User: The target is peptide-methionine (R)-S-oxide reductase from Actinomycetes, an enzyme that repairs oxidized methionine.

Target sequence: MTDFNLIADAEWRKRLSPEEYHVLRQGGTEPPGIGKYTNTTTEGVYSCRACGTELFRSTEKFESHCGWPSFFSPADSGKVIERQDTSLGMVRTEVLCANCGSHLGHVFAGEGYDTPTDLRYCINSICLDLDERPLE

Starting minibinder, 68 residues: MSEEKRRRIAELAVEHPPEQLGVYEVVRQHGITPEELIEIVREYVPPEQRERNLSTVRAYIERMRRKQ

Structure prediction before any mutation:
Amino acid sequence: MTDFNLIADAEWRKRLSPEEYHVLRQGGTEPPGIGKYTNTTTEGVYSCRACGTELFRSTEKFESHCGWPSFFSPADSGKVIERQDTSLGMVRTEVLCANCGSHLGHVFAGEGYDTPTDLRYCINSICLDLDERPLE
Amino acid sequence: MSEEKRRRIAELAVEHPPEQLGVYEVVRQHGITPEELIEIVREYVPPEQRERNLSTVRAYIERMRRKQ
């Protein structure tokens, strides 16, 4: 397993397109509604675009009408790190890839969705690669 | 609620889509109701942005009512 925490920022800039780098490494957000996975219903596994680790599965994806792909749970709780984000003058919970530390998006609780967790992992499509396949 | 607090909430709503802030977190952290948030959006958010903000808050209200 590559230790992605040791990869220098200059190497990330080579590995990623400017748009990918802006989101994954600098914490940007893609515009709502334009992401390639926002409305996807295809069965499969969503992996981190930066490092390739599995993050989410289609079985946890749901329609939130929010303009970004939404998941009510990660594939495994150890796949993401959640940390406090006060950058907008209020408290949000940032979601990071646990394997490489890349920014993925934010998670919101208590919004009233009819899902097992009532959590909305609001994830930038550009941070994900979908591997289409039947799930067990 | 004070006018200064209303303006701070309005600034967030103008600058960020509510899906990026989280409707529940905005109402909880600022000690307001979703209905008060609708009034702030109607008053302060420019018409060209307003409808998406209102739609998001209304959908939240509807979801919470259905869970009750």

Where does the binder sit?

Model: Mostly against target loops, around Cys66 to Trp68, Leu88 to Val91 and Gly110 to Asp114, beside strand residues Arg92, Phe108 and Arg120. All structures and binding effects here are computed and would need confirming by experiment.

User: The starting design is the baseline. Its loop residue Leu21 rests against target Leu88 and Met90. Does predicted binding get worse or better with Leu21Lys?

Model: Much worse, most likely. No reliable pose emerges, plausibly because a charge suits these greasy neighbors poorly.

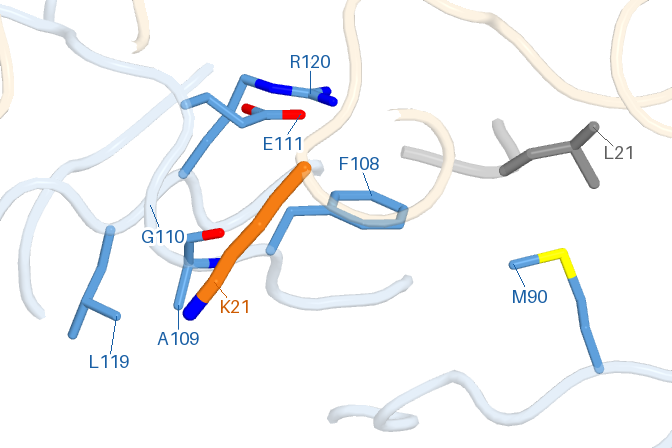
Leu21Lys overlaid on the baseline pose near target Met90, Phe108 and Arg120, with the old side chain gray, the new orange and target residues blue. Only one of the repeated predictions is pictured each time, with dashes for its possible hydrogen bonds; the discussion ignores those that don't recur across predictions.

User: Tyr24, in the binder's second helix, grazes target Ala109 and Gly110. Is Tyr24Arg expected to reduce affinity?

Model: No, predicted affinity increases, making this the baseline. Arginine lies against Gly110 and hydrogen-bonds to Ala109's backbone, which probably rewards a long, flexible donor. Binder Leu12 and His30 also reach target Met90.

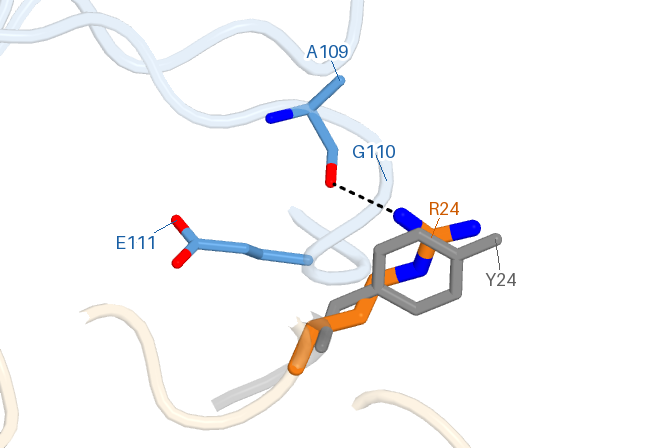
Tyr24Arg beside target Ala109, Gly110 and Glu111.

User: In the binder's loop, Glu19 touches target Cys66 and Trp68, and its backbone hydrogen-bonds to Arg120. Gly22 skims target Phe108, Glu111 and Arg120. Is Glu19Arg with Gly22Asn predicted to bind more strongly?

Model: No, it appears far weaker, with no dependable pose. Arginine might repel Arg120, or asparagine might crowd the loop; their effects can't be separated.

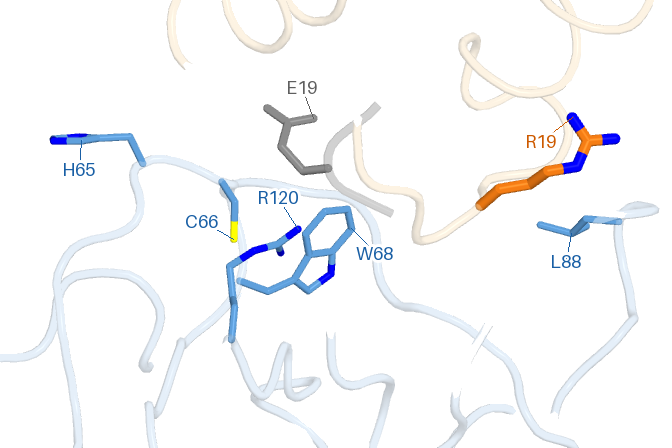
Glu19Arg overlaid on the baseline pose near target Cys66, Trp68 and Arg120.

User: Lys67, in the binder's fourth helix, touches target Gly112 and forms a salt bridge with Asp118. Is Lys67Glu predicted to bind more weakly than the baseline, or more strongly?

Model: More weakly, most likely. Glutamate still meets Gly112 but puts a negative charge near Asp118, probably turning attraction into repulsion.

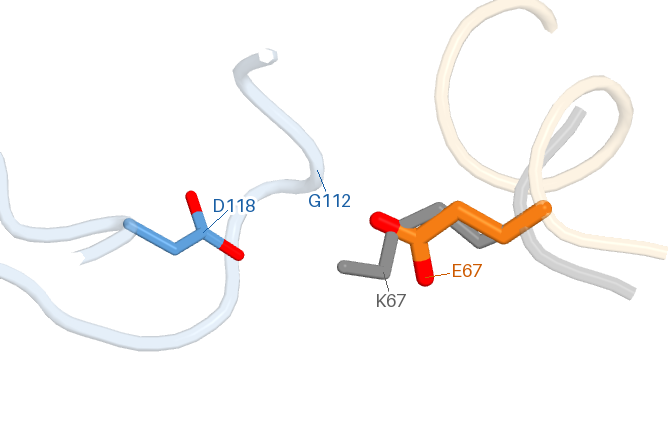
Lys67Glu with target Gly112 and Asp118.

User: Leu12, in the binder's first helix, leans on target Met90. Would Leu12Asp be preferred over the baseline?

Model: No, the baseline is predicted to bind far better. Aspartate makes no lasting contact, and binder Pro17 loses target Pro32 and Trp68. A short, charged side chain seems a poor partner for methionine.

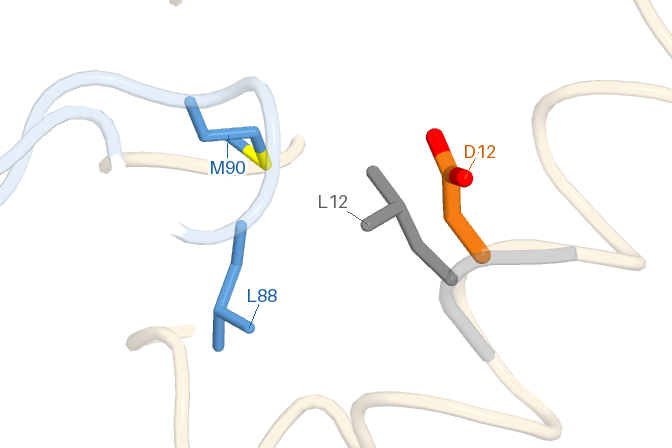
Leu12Asp near target Leu88 and Met90.

User: Binder Ala13, in the first helix, has no steady contact, while Met64, in the fourth, brushes target Gly110 to Gly112. How does Ala13Ile with Met64Lys change computed affinity?

Model: It probably raises it, and both substitutions join the baseline. Ile13 stays off the target, Lys64 hydrogen-bonds to target Gly110's backbone, and binder Lys67 gains a bond to Tyr113's backbone, though some contacts with Trp68 and Pro32 lapse. Lysine can donate to backbone oxygens where methionine cannot, but neither substitution is tested alone.

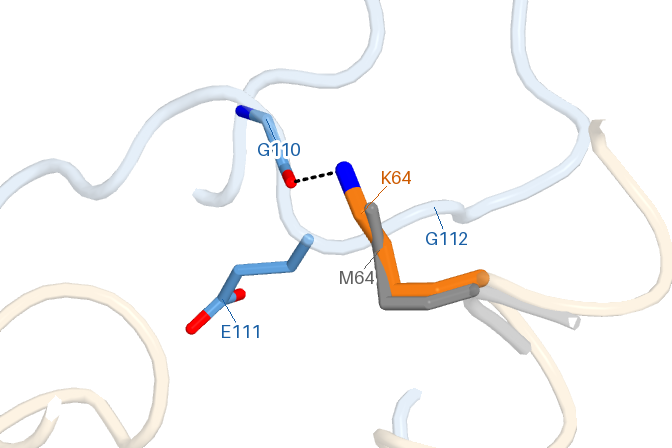
Met64Lys beside target Gly110, Glu111 and Gly112.

User: With those two lysines bonded to the target backbone, does modelled binding get worse or better with Lys64Glu plus Lys67Tyr?

Model: Much worse, most likely. Glu64 loses steady contact, and Tyr67 keeps Gly112 without the bond to Tyr113. Shedding donors and positive charge beside an acidic target loop could explain it.

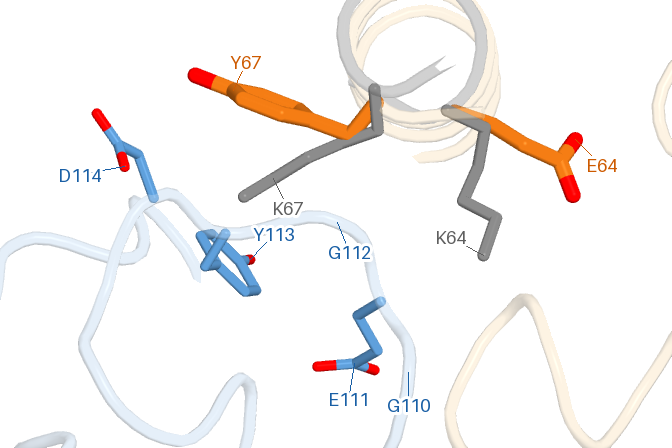
Lys64Glu and Lys67Tyr along target Gly110 to Asp114.

User: Binder Gly22 lies near target Phe108, Glu111 and Arg120, and Lys67 meets Gly112 and Tyr113. Is Gly22Asn with Lys67Gln expected to reduce affinity?

Model: Yes, predicted affinity falls sharply, and the pose is uncertain. Both designs containing Asn22 fare badly, hinting at limited room, but losing lysine's charge may also matter.

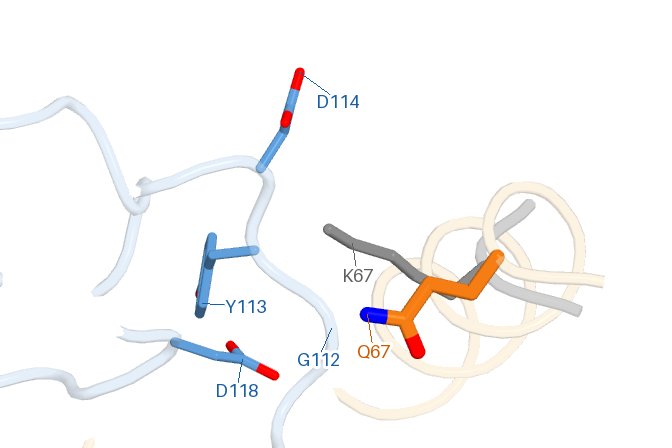
Lys67Gln near target Gly112, Tyr113 and Asp118.

User: Binder His30, in the second helix, touches target Met90. Arg63, in the fourth, hydrogen-bonds to target Glu111's backbone and lies along Gly112 and Tyr113. Is His30Ile with Arg63His predicted to bind more strongly?

Model: No, it appears much weaker and has no trustworthy pose. Histidine lacks arginine's reach and dependable charge, although Ile30 could also contribute.

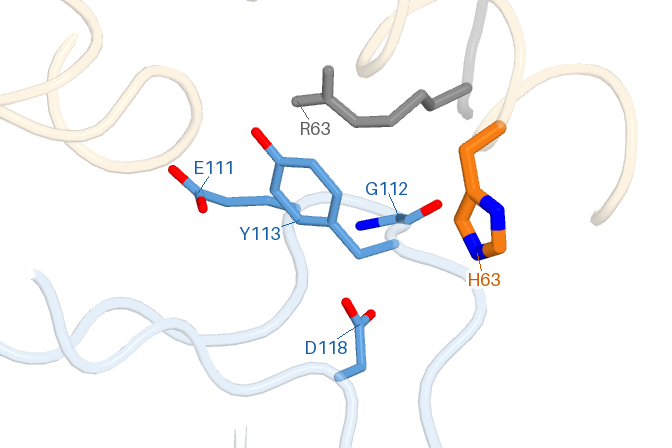
Arg63His near target Glu111, Gly112 and Tyr113.

User: In the binder's loop, His16 contacts target Leu88 and Pro17 just reaches Trp68. Would His16Lys with Pro17Met have weaker or stronger predicted binding?

Model: Weaker, most likely. Lys16 keeps Leu88 and Met17 grazes target Pro32, but binder Leu21 loses Leu88 and Met90. Removing a rigid proline may let the loop shift.

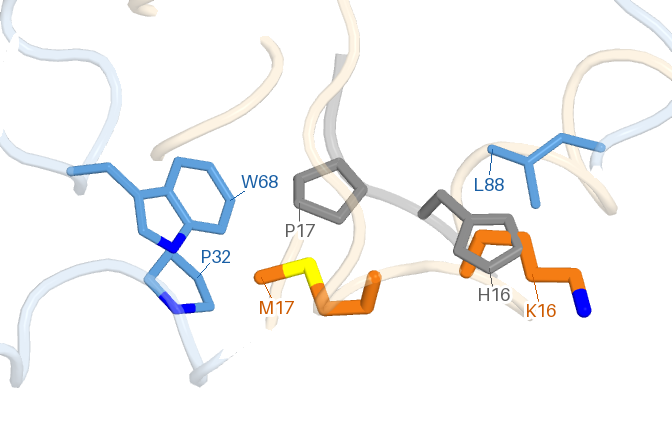
His16Lys and Pro17Met with target Pro32, Trp68 and Leu88.

User: Binder Glu19 now touches target Cys66, with its backbone bonded to Arg120. Would Glu19His be preferred?

Model: No, the baseline is predicted to bind better. Histidine keeps both interactions, so contacts don't explain the drop. Negative charge near Arg120 may help, which would also fit the design containing Arg19.

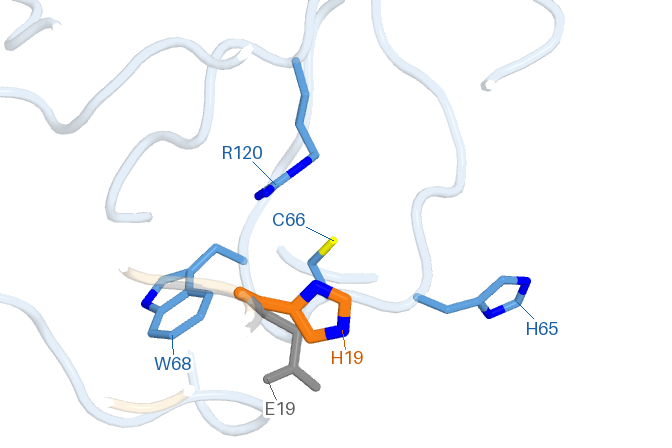
Glu19His among target His65, Cys66, Trp68 and Arg120.

User: Binder Leu21 sits against target Leu88 and Met90, and Arg24 against Gly110. How does Leu21Phe with Arg24Ile change predicted affinity?

Model: It probably lowers it greatly. Phenylalanine retains both partners, while isoleucine only skims Gly110 and Glu111. Losing arginine's reach is a plausible cause, but the bulkier ring may share the blame.

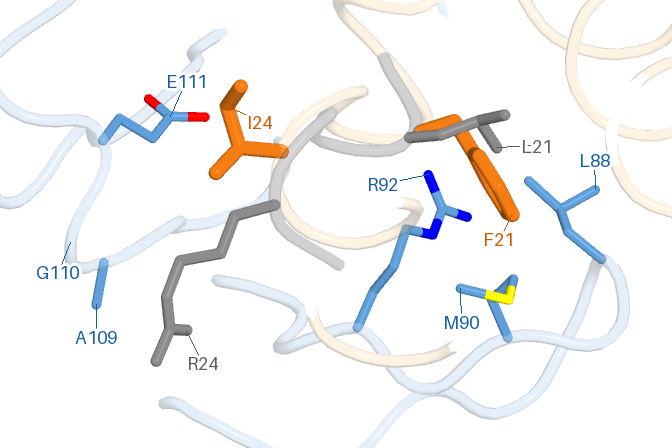
Leu21Phe and Arg24Ile near target Leu88, Met90, Gly110 and Glu111.

User: Tyr60, in the binder's fourth helix, rests on target Glu111. Is binding expected to get worse or better with Tyr60Lys?

Model: Much worse, most likely, with no convincing pose. Although lysine complements glutamate's charge, the ring's broad surface seems to matter more, perhaps also supporting the binder's fold.

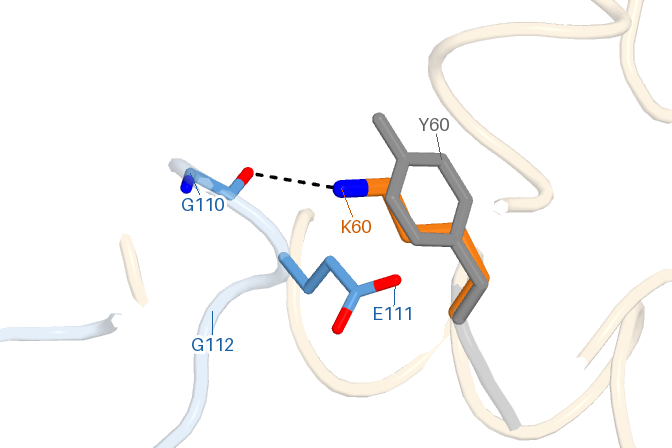
Tyr60Lys beside target Gly110, Glu111 and Gly112.

User: Binder Leu21 still touches target Leu88 and Met90. Does Leu21Glu reduce computed affinity?

Model: Yes, predicted affinity drops steeply, leaving no reliable pose. Both charges fare badly here, suggesting that this position needs nonpolar character.

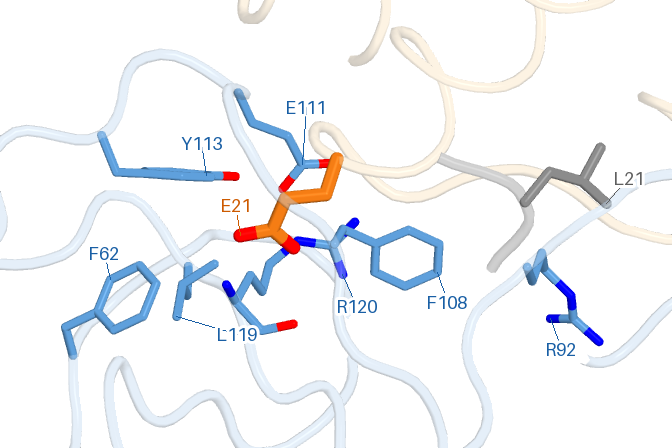
Leu21Glu overlaid on the baseline pose near target Arg92, Phe108 and Arg120.

User: Pro18, in the binder's loop, has no steady target contact. Is Pro18Leu predicted to bind more strongly?

Model: Yes, it appears stronger and becomes the baseline. Leucine makes no steady contact either, but binder Pro17 regains target Trp68, Glu19 hydrogen-bonds to Gly67's backbone and Glu25 meets Phe108, while Leu21 loses Leu88. The benefit is probably indirect, with the loop settling differently.

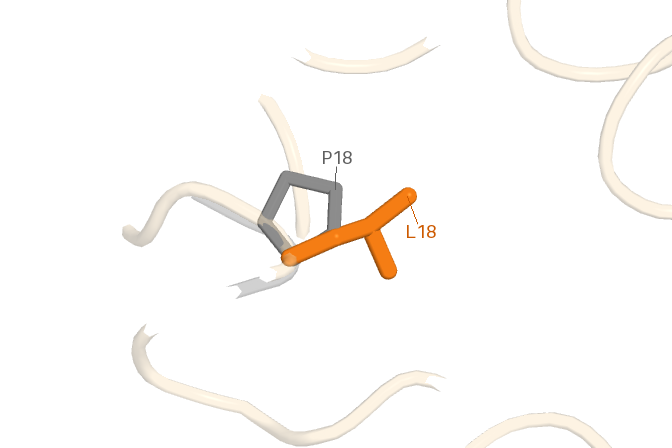
Pro18Leu, with no target residue close enough to be drawn.

User: Glu25, in the binder's second helix, touches target Phe108 and sits near the like-charged Glu111. Would predicted binding be weaker or stronger with Glu25Phe?

Model: Far weaker, most likely, so the baseline stays. Phenylalanine removes that repulsion and touches target Met90, Arg92 and Phe108, so the contacts don't explain the loss.

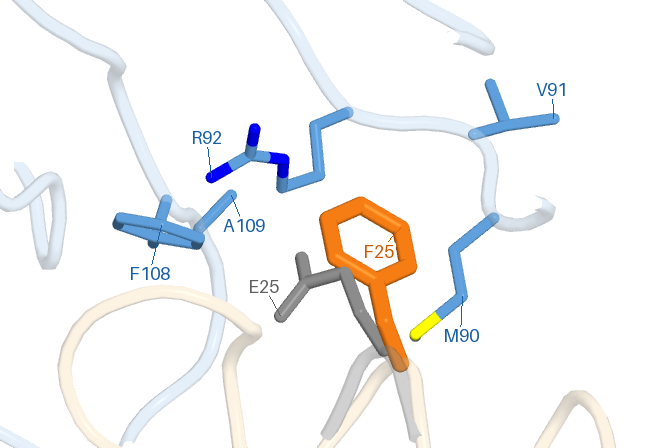
Glu25Phe among target Met90, Arg92 and Phe108.

User: Which design is best overall?

Model: The one carrying Ala13Ile, Pro18Leu, Tyr24Arg and Met64Lys. It is predicted to bind far better than the start, with a confidently modelled interface.

Final sequence: MSEEKRRRIAELIVEHPLEQLGVREVVRQHGITPEELIEIVREYVPPEQRERNLSTVRAYIERKRRKQ

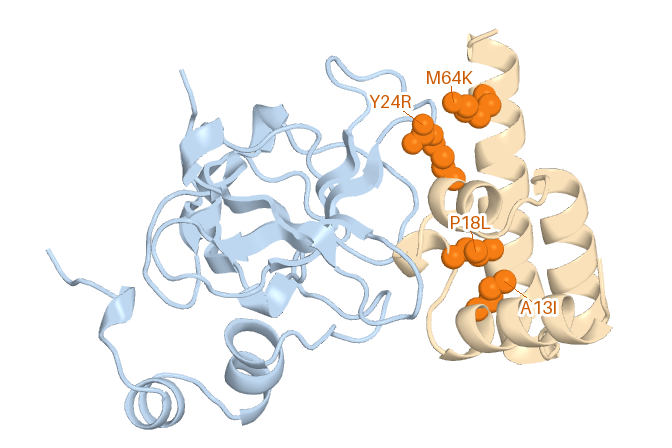
The final complex, with the target pale blue, the binder pale orange and changed side chains as orange spheres.

User: What does this target want from a binder?

Model: The predictions favor long, positive hydrogen-bond donors along target Ala109 to Tyr113: binder Arg24 and Lys67 and, less certainly, Arg63 and Lys64. They also favor Tyr60's ring against target Glu111, glutamate at binder positions 19 and 25, and leucine at 18, apparently for loop shape.

Binder Gln20 bonds to target Thr29 and Arg92, while Val26 and Gln29 cover Met90, though none of these is varied. Nonpolar Leu12 and Leu21 seem worth keeping despite lacking steady contacts in the final model.

The predictions argue against charge at binder position 21, acids at 12 or 67, lysine at 60, phenylalanine at 25 and possibly enlarging Gly22.